The starting design was a helical minibinder of 90 residues, modelled against the molecular chaperone DnaJ from Pasteurellaceae.

Target sequence, possibly a single domain: MKKLIAVLACALSVSAFGATEKAQREIEEAMSGDYQKLRNVAFAMRDGTFGHDKNPISACALRKVILLIHPDKADVGDYANEYHDCGKLSMQDSMEAWNVALQSIPIILKYKK

Starting binder: MSDYEKAEKILNWILENADDEFKELRSAIKNLFAHIDGDGLKMEDLSRDDIGSLIKRLESAQKKEKKLPKKIKKAVKKALKVLKKILAEM

Structure prediction before any mutation:
Amino acid sequence: MKKLIAVLACALSVSAFGATEKAQREIEEAMSGDYQKLRNVAFAMRDGTFGHDKNPISACALRKVILLIHPDKADVGDYANEYHDCGKLSMQDSMEAWNVALQSIPIILKYKK
Amino acid sequence: MSDYEKAEKILNWILENADDEFKELRSAIKNLFAHIDGDGLKMEDLSRDDIGSLIKRLESAQKKEKKLPKKIKKAVKKALKVLKKILAEM
């Protein structure tokens, strides 16, 4: 469990140690690749709600991950979410969001149910 | 009755009772139910995005559709209260 959380934190470039225990479990569970769990974490990270630290870069990254690993489930709302959450970032932060997304995908696919 | 069951019941009642002219209100609810049915989900499976989007669309419909009958307005207010409680507890 601690090793999985550390791997997830590195892949997402998130500070899991600043989040509540519930938020840490949400991040861990989302790294299984579940569509709705990924969306719930992205929602919470965008605004710093539900015990998560505000992390717009990681929120944007998770929106990209959702589109890339769930093409059959992703709908217009998911594309809109990526557009809006990523569109607020500077170019430098947008580049980092892509790096986070690309680092996260191999890890998520390894543990995907 | 869970809050999810309460919300679903109120939303269904609104669809059954809101005239076709109240397109924004009806569309908000229909889009949610189509999403649920299309993915084989339950109300309990909805994400924060799903619930948040519905809340915004219901509030927008209240602002735009001023001619809503009193019974429909009351039902929308009740649905919003329940949905906001659900979101806060997620």

All structures and binding outcomes here were computed, and none was tested by experiment.

The binder met the target mainly through the start of its third helix. Its Arg48 lay among the target's Glu26, Asn40, Phe43 and Phe50, while its Asp49 and Asp50 paired with target Arg39. The preceding loop and the binder's C-terminal end added further contacts. This design was the initial reference, and replacements were carried forward only when they improved on the reference.

The first design had tyrosine in place of Leu46, a loop residue that grazed target Gln36, and aspartate in place of Arg48, which formed a salt bridge with target Glu26. It was predicted to be strongly affinity-lowering, and it could not be placed reliably on the target. An acid facing Glu26 may have been repelled, though the tyrosine could also have contributed.

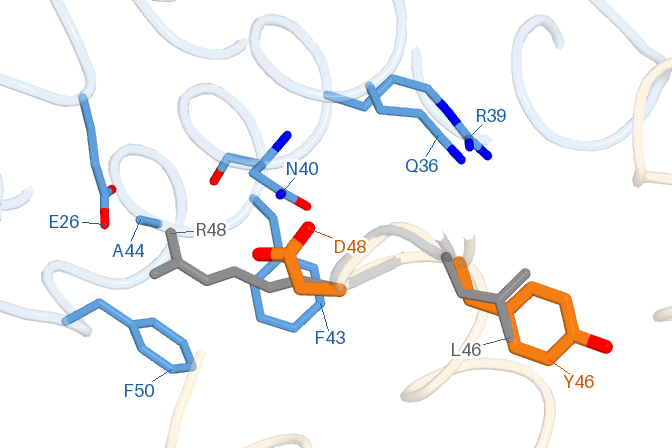
Asp48 and Tyr46 overlaid on the reference pose near target Glu26, Gln36 and Asn40, with old side chains gray, new ones orange and target residues blue. Dashes in these pictures mark polar contacts in a single prediction; the text counts only contacts that most of the models share.

Next came aspartate in place of Ser47, a loop residue hydrogen-bonded to target Arg39, and serine in place of Asp49, which formed salt bridges with target Arg39 and Arg63. The resulting binder was expected to grip far less firmly than the reference. No dependable binding geometry emerged. Moving the negative charge along the chain probably left those arginines without a well-placed partner.

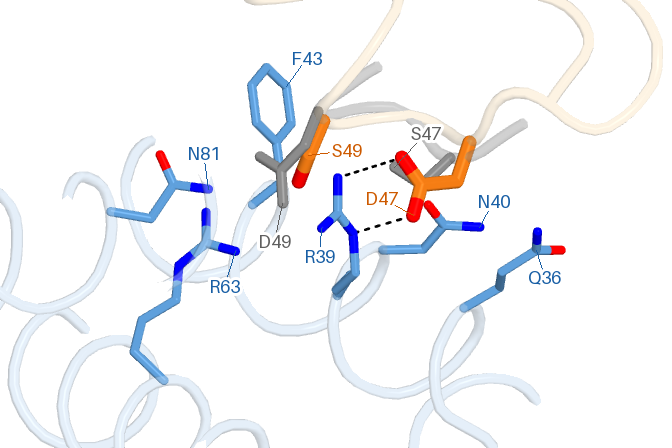
Asp47 and Ser49 with target Gln36, Arg39, Arg63 and Asn81.

Tyrosine in place of Arg48 was tried alone. Besides pairing with Glu26, the arginine hydrogen-bonded to target Asn40 and rested against target Phe43 and Phe50. Modelled target engagement was greatly reduced, and the binder's position became uncertain. An aromatic ring might suit the phenylalanines, but it presumably could not make up for the missing positive charge.

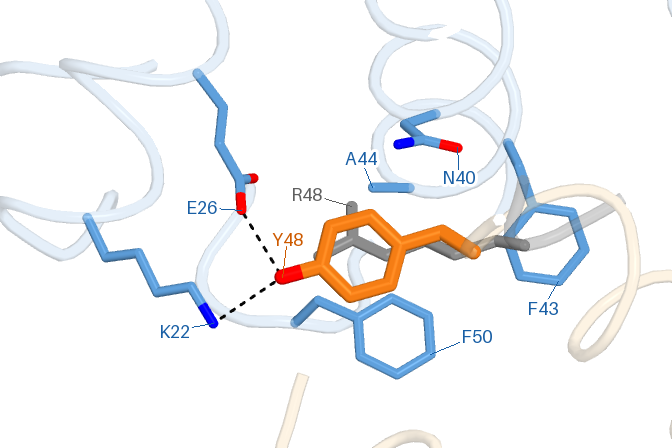
Tyrosine in place of Arg48, with target Glu26, Asn40, Phe43 and Phe50.

Another design combined lysine in place of Arg48, the partner of Glu26, with lysine in place of Ala88, which brushed target Phe50 from the fourth helix. Predicted affinity turned out much lower. With no trustworthy model of the complex, the loss could not be divided between the two lysines.

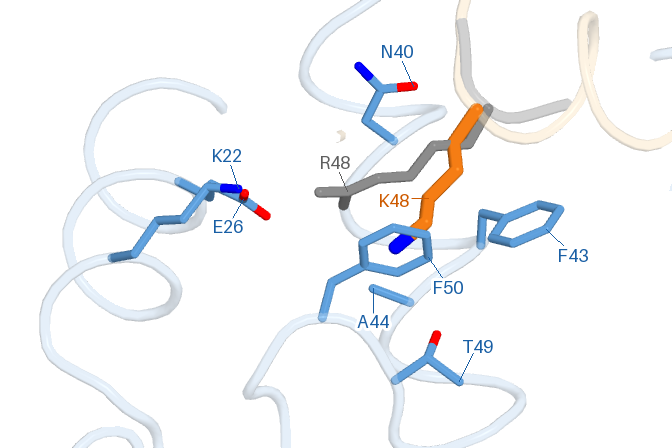
Lys48 superimposed on the reference pose, with target Lys22, Glu26, Phe43 and Phe50.

Isoleucine in place of Asp45, a loop residue whose backbone hydrogen-bonded to target Gln36, was paired with glutamate in place of Arg48, beside Glu26. The computed outcome was strongly negative for binding, and no clear docking arrangement was found. As with aspartate, reversing the charge near Glu26 was a plausible cause, although the isoleucine was not tested separately.

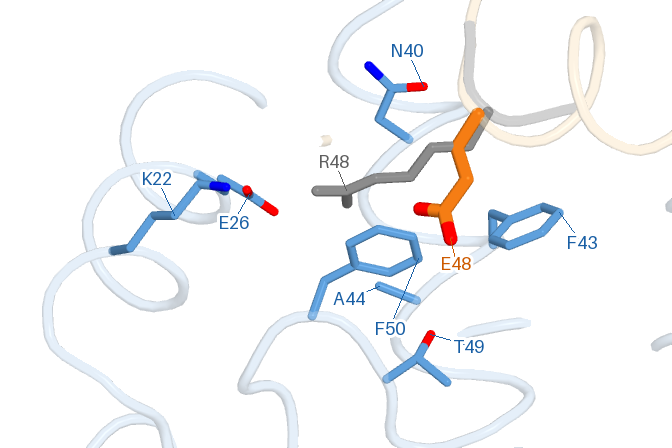
Glu48 laid onto the reference pose, with target Lys22, Glu26, Asn40 and Phe43.

Lysine in place of Arg48 was then the sole replacement, at the spot bordered by target Glu26, Asn40, Phe43 and Phe50. Carrying it, the binder was predicted to be severely impaired in binding, and its placement was unreliable. Positive charge alone was evidently insufficient in this setting. Arginine's flat guanidinium group offers more hydrogen bonds and a broader packing surface than lysine's amine, which may explain the difference.

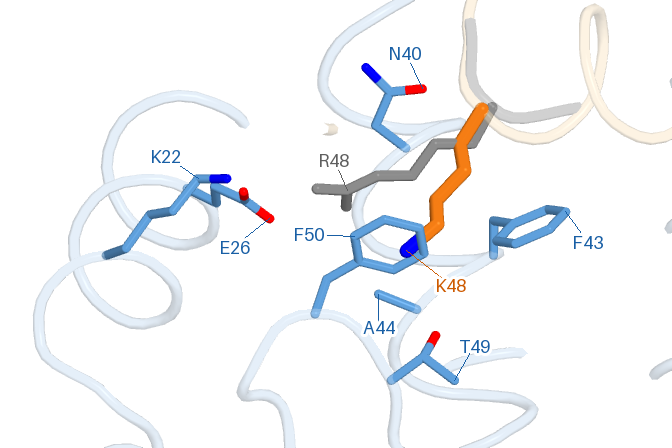
The lone Lys48 replacement overlaid on the reference pose, with target Glu26, Asn40, Phe43 and Phe50.

At the C-terminal end, a design placed glutamine in place of Leu87, which leaned on target Phe50, and phenylalanine in place of Met90, whose backbone hydrogen-bonded to target Lys22. The prediction classed it as affinity-lowering and gave no well-defined complex. A polar amide may have been a poorer neighbor for Phe50 than leucine, but either replacement could have been responsible.

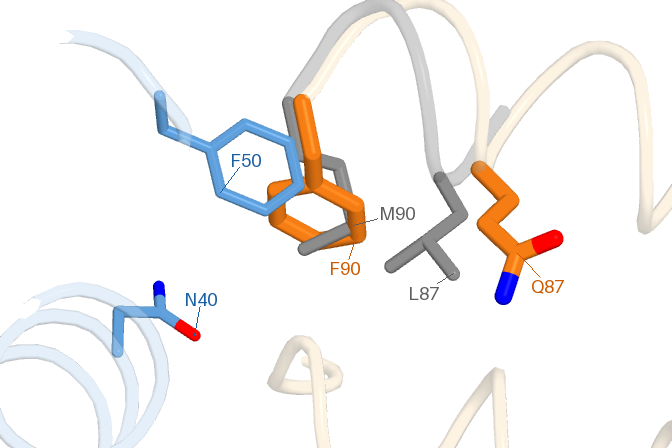
Gln87 and Phe90 with target Asn40 and Phe50.

Lysine in place of Arg48 and isoleucine in place of Leu87 together altered two residues that lay against target Phe50. They yielded a binder with a far weaker predicted grip and no settled orientation. Lysine alone had already caused a large loss, so this said little about isoleucine, except that it offered no rescue.

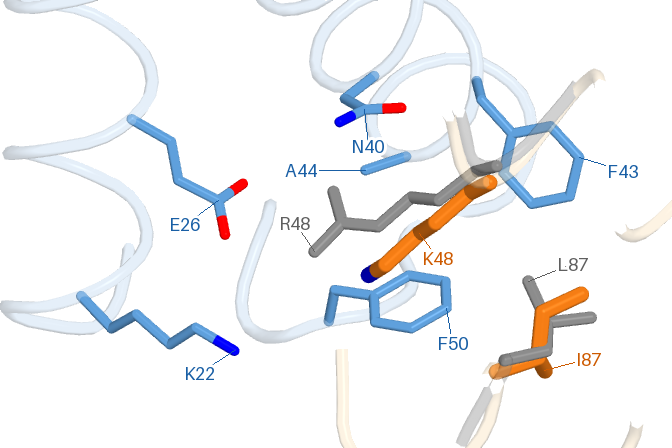
Lys48 and Ile87 on the reference pose, with target Glu26, Phe43 and Phe50.

Farther along the third helix came glutamate in place of Ser60, which had no lasting contact with the target. Predicted engagement improved, and this design became the reference. Glu60 formed a salt bridge with target Lys88, probably supplying an anchor away from the original patch.

The binder also shifted. Its second helix now brought Asn31 against target Val76 and His35 into a hydrogen bond with target Asp75, and its Asp49 settled against target Arg39. In exchange, binder Asp45, Ser47 and Asp49 lost their respective hydrogen bonds to Gln36, Arg39 and Asn81. A single replacement had rearranged contacts far from its own position.

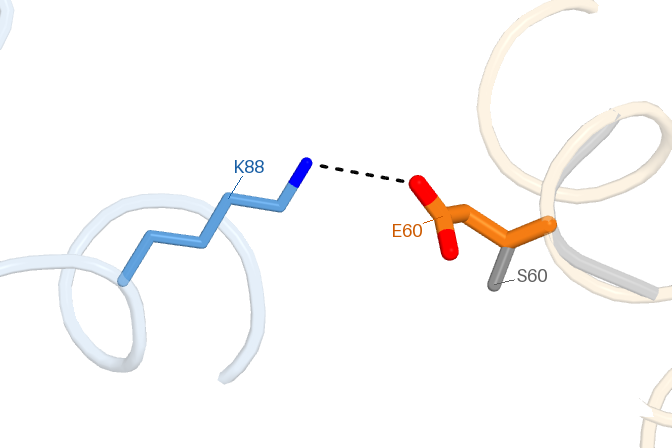
Glutamate in place of Ser60 beside target Lys88, with the old binder laid onto the new pose.

With Glu60 kept, the next design had asparagine in place of Asp39, a second-helix residue without a stable target partner, and valine in place of Lys56, which touched target Phe43 and paired with target Asp47 from the third helix. Computed affinity turned out higher, and both replacements entered the reference. Binder Asn39 only skimmed target Asp75, while Val56 lay against target Arg46. Removing a positive charge near that arginine may have outweighed the lost salt bridge, though neither replacement was isolated.

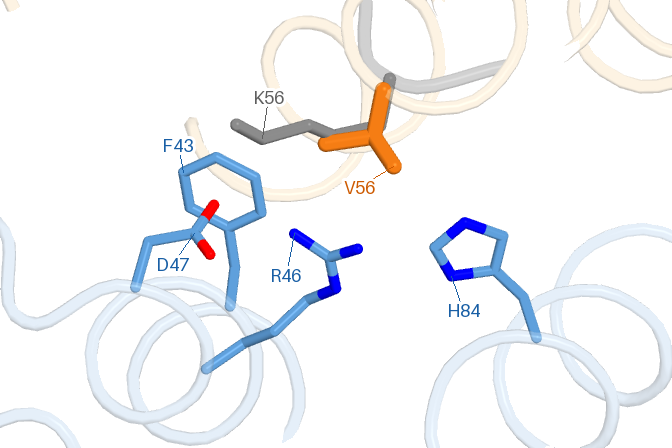
Valine in place of Lys56, with target Phe43, Arg46, Asp47 and His84.

Three replacements followed: aspartate in place of Lys23, which made no persistent contact from the second helix; lysine in place of Val56, next to target Arg46; and lysine in place of Met90, now at the edge of target Phe50. The computed result was sharply negative for binding, with no credible bound arrangement. Restoring a positive charge near Arg46 may have hurt, but the other charge changes could have mattered too.

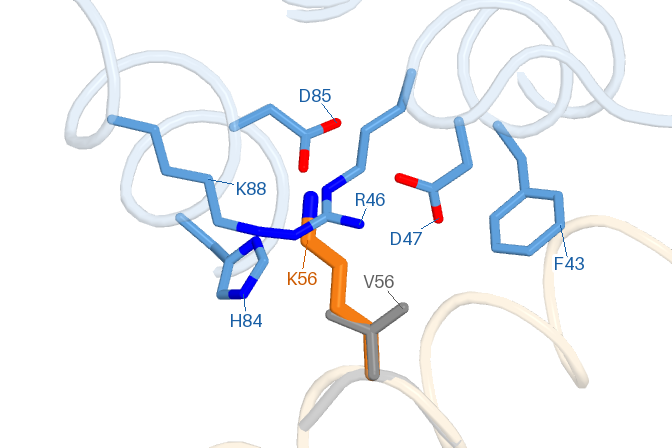
Lysine in place of Val56, overlaid on the reference pose with target Phe43, Arg46, Asp47 and His84.

Within the third helix, glutamate in place of Gly52 accompanied alanine in place of Ser53. Both old residues lightly touched target Phe43, and the serine also approached target Arg63 and Asn81. With this pair, the binder was heavily impaired in modelled binding and could not be positioned with confidence. Such light contacts did not readily explain the loss, though there may have been little room for glutamate beside Phe43.

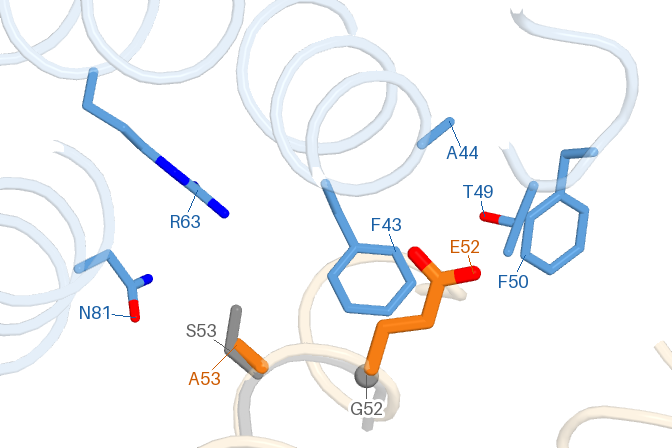
Glu52 and Ala53 superimposed on the reference pose, with target Phe43, Arg63 and Asn81.

Serine in place of Asn31 shortened the second-helix side chain that rested on target Val76. This design was predicted to be affinity-lowering. Ser31 still reached the valine, but binder Arg57 lost its packing against target His84. The smaller residue perhaps covered Val76 less well or let the binder sit a little differently.

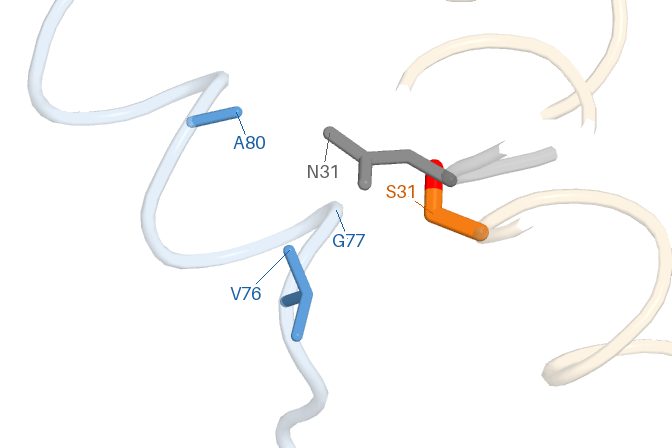
Serine in place of Asn31, with target Val76, Gly77 and Ala80.

Another design joined isoleucine in place of Asn31, lysine in place of Arg48 and tyrosine in place of Val56. On the target, the old residues touched Val76, the patch around Glu26 and Phe43, and Arg46, respectively. The resulting binder was expected to grip more firmly, and it became the reference with all three replacements.

Ile31 stayed on Val76, Tyr56 lay against target His84, and binder Arg57 left His84 to hydrogen-bond with the backbone of target Gly77. Lys48 kept the Glu26 salt bridge but no longer packed against Asn40 or Phe43, and it sat near the like charge of target Lys22. Better packing at position 31, position 56 or both probably offset a cost from lysine, since an improved design can still carry an unfavorable replacement.

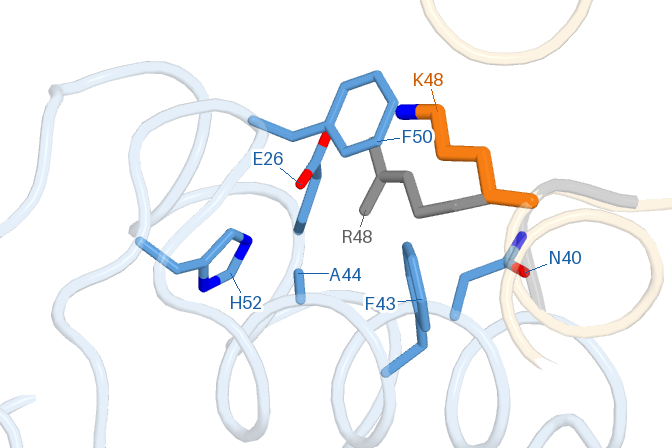
Lysine in place of Arg48, with target Glu26, Asn40, Phe43 and Phe50.

Next, arginine in place of Ile31, the neighbor of target Val76, came with phenylalanine in place of Trp13 in the first helix and serine in place of Glu65 in a loop. Neither Trp13 nor Glu65 contacted the target consistently. Predicted engagement fell steeply, leaving the binding mode unresolved. A long, charged side chain probably suited the valine poorly, although the distant replacements might have disturbed the binder's own fold.

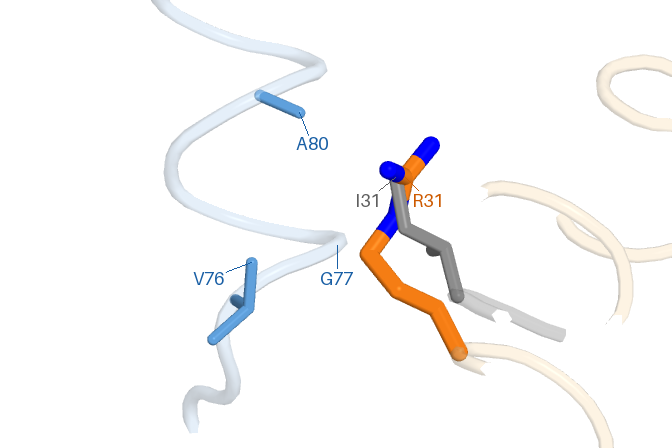
Arginine in place of Ile31, with target Val76, Gly77 and Ala80.

Arginine in place of Lys48, which contacted target Glu26, Asn40 and Phe50, was combined with phenylalanine in place of Tyr56, which rested on target His84. Predicted affinity came out higher, making this the reference. Arg48 regained packing against Asn40 and Phe43 without the close approach to Lys22, and Phe56 reached target Arg46 as well as His84. Both plausibly helped, but this comparison could not separate them.

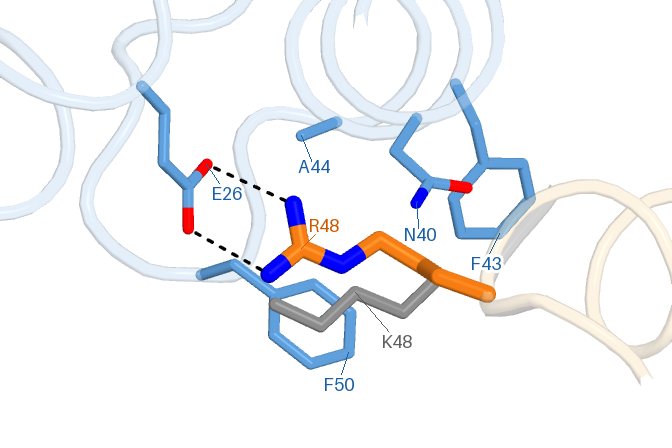
Arginine in place of Lys48, with target Glu26, Asn40, Phe43 and Phe50.

A further design had phenylalanine in place of His35, which hydrogen-bonded to target Asp75, and phenylalanine in place of Leu87, by now nestled against target Phe43 and Phe50. The computed outcome was strongly negative for binding, and no reliable complex was obtained. Phenylalanine could not supply histidine's hydrogen bond, and its ring may also have been too bulky at position 87.

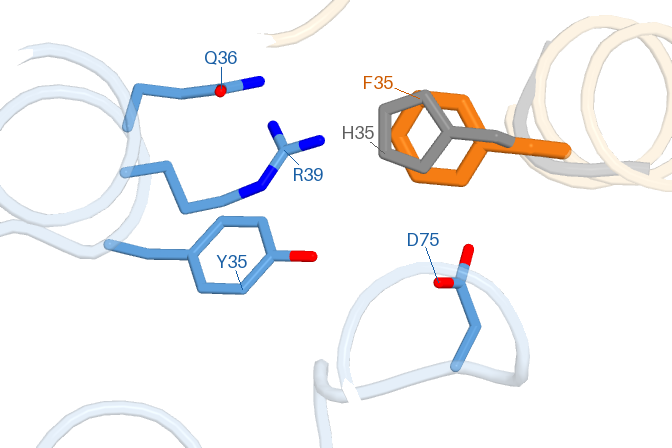
Phe35 laid onto the reference pose, with target Tyr35, Gln36, Arg39 and Asp75.

Serine in place of His35, the partner of target Asp75, was tried with lysine in place of Arg48, the partner of target Glu26. Carrying both, the binder was predicted to be greatly impaired in binding. Ser35 kept a hydrogen bond to Asp75, whereas Lys48 lost the salt bridge and the packing against Asn40 and Phe43, and again lay near Lys22. These contacts pointed toward the lysine without excluding a cost from serine.

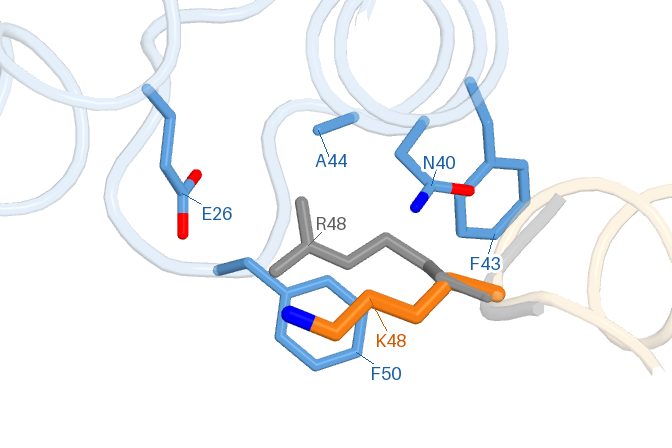
Lysine in place of Arg48, among target Glu26, Asn40, Phe43, Ala44 and Phe50.

The best design overall was the one that restored Arg48 and introduced Phe56. It differed from the start by Ile31, Asn39, Phe56 and Glu60, and it was predicted to bind far better, through a confidently modelled interface.

Final binder: MSDYEKAEKILNWILENADDEFKELRSAIKILFAHIDGNGLKMEDLSRDDIGSLIFRLEEAQKKEKKLPKKIKKAVKKALKVLKKILAEM

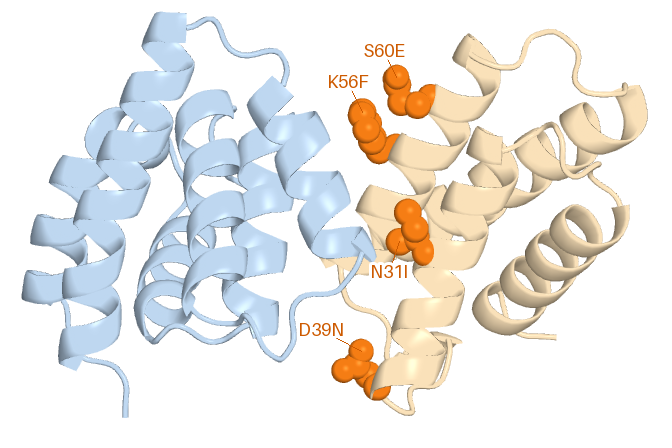
The whole final complex, with the target pale blue, the binder pale orange and side chains that differ from the start as orange spheres.

For this target, the predictions favored an interface centered on the binder's third helix. Position 48 was best served by arginine, which paired with target Glu26 while packing against Asn40, Phe43 and Phe50. Acidic residues at 49 and 50 matched target Arg39, with Asp49 also reaching Arg63. Small residues stayed at 47, 52 and 53, where Ser47 hydrogen-bonded to target Gln36 and Asn40, and Ser53 joined binder Arg57 in bonding to target Asn81. Farther along, the favored designs had an uncharged, preferably aromatic residue at 56 against target Arg46 and His84. They also had glutamate at 60, although its salt bridge to Lys88 was not among the final contacts.

Around that helix, the predictions favored designs with isoleucine at 31 against target Val76, a hydrogen-bonding histidine at 35 for Asp75, and leucine at 87 against Phe43 and Phe50. They argued against tyrosine at 48, and against lysine there, which was tolerated only alongside Ile31 and Tyr56. Serine at 31 was also disfavored. Less certainly, because the replacements came in combinations, they warned against an acid at 48, loss of the acid at 49, positive charge at 31 or 56, glutamate at 52, phenylalanine at 35, and a polar or bulkier residue at 87.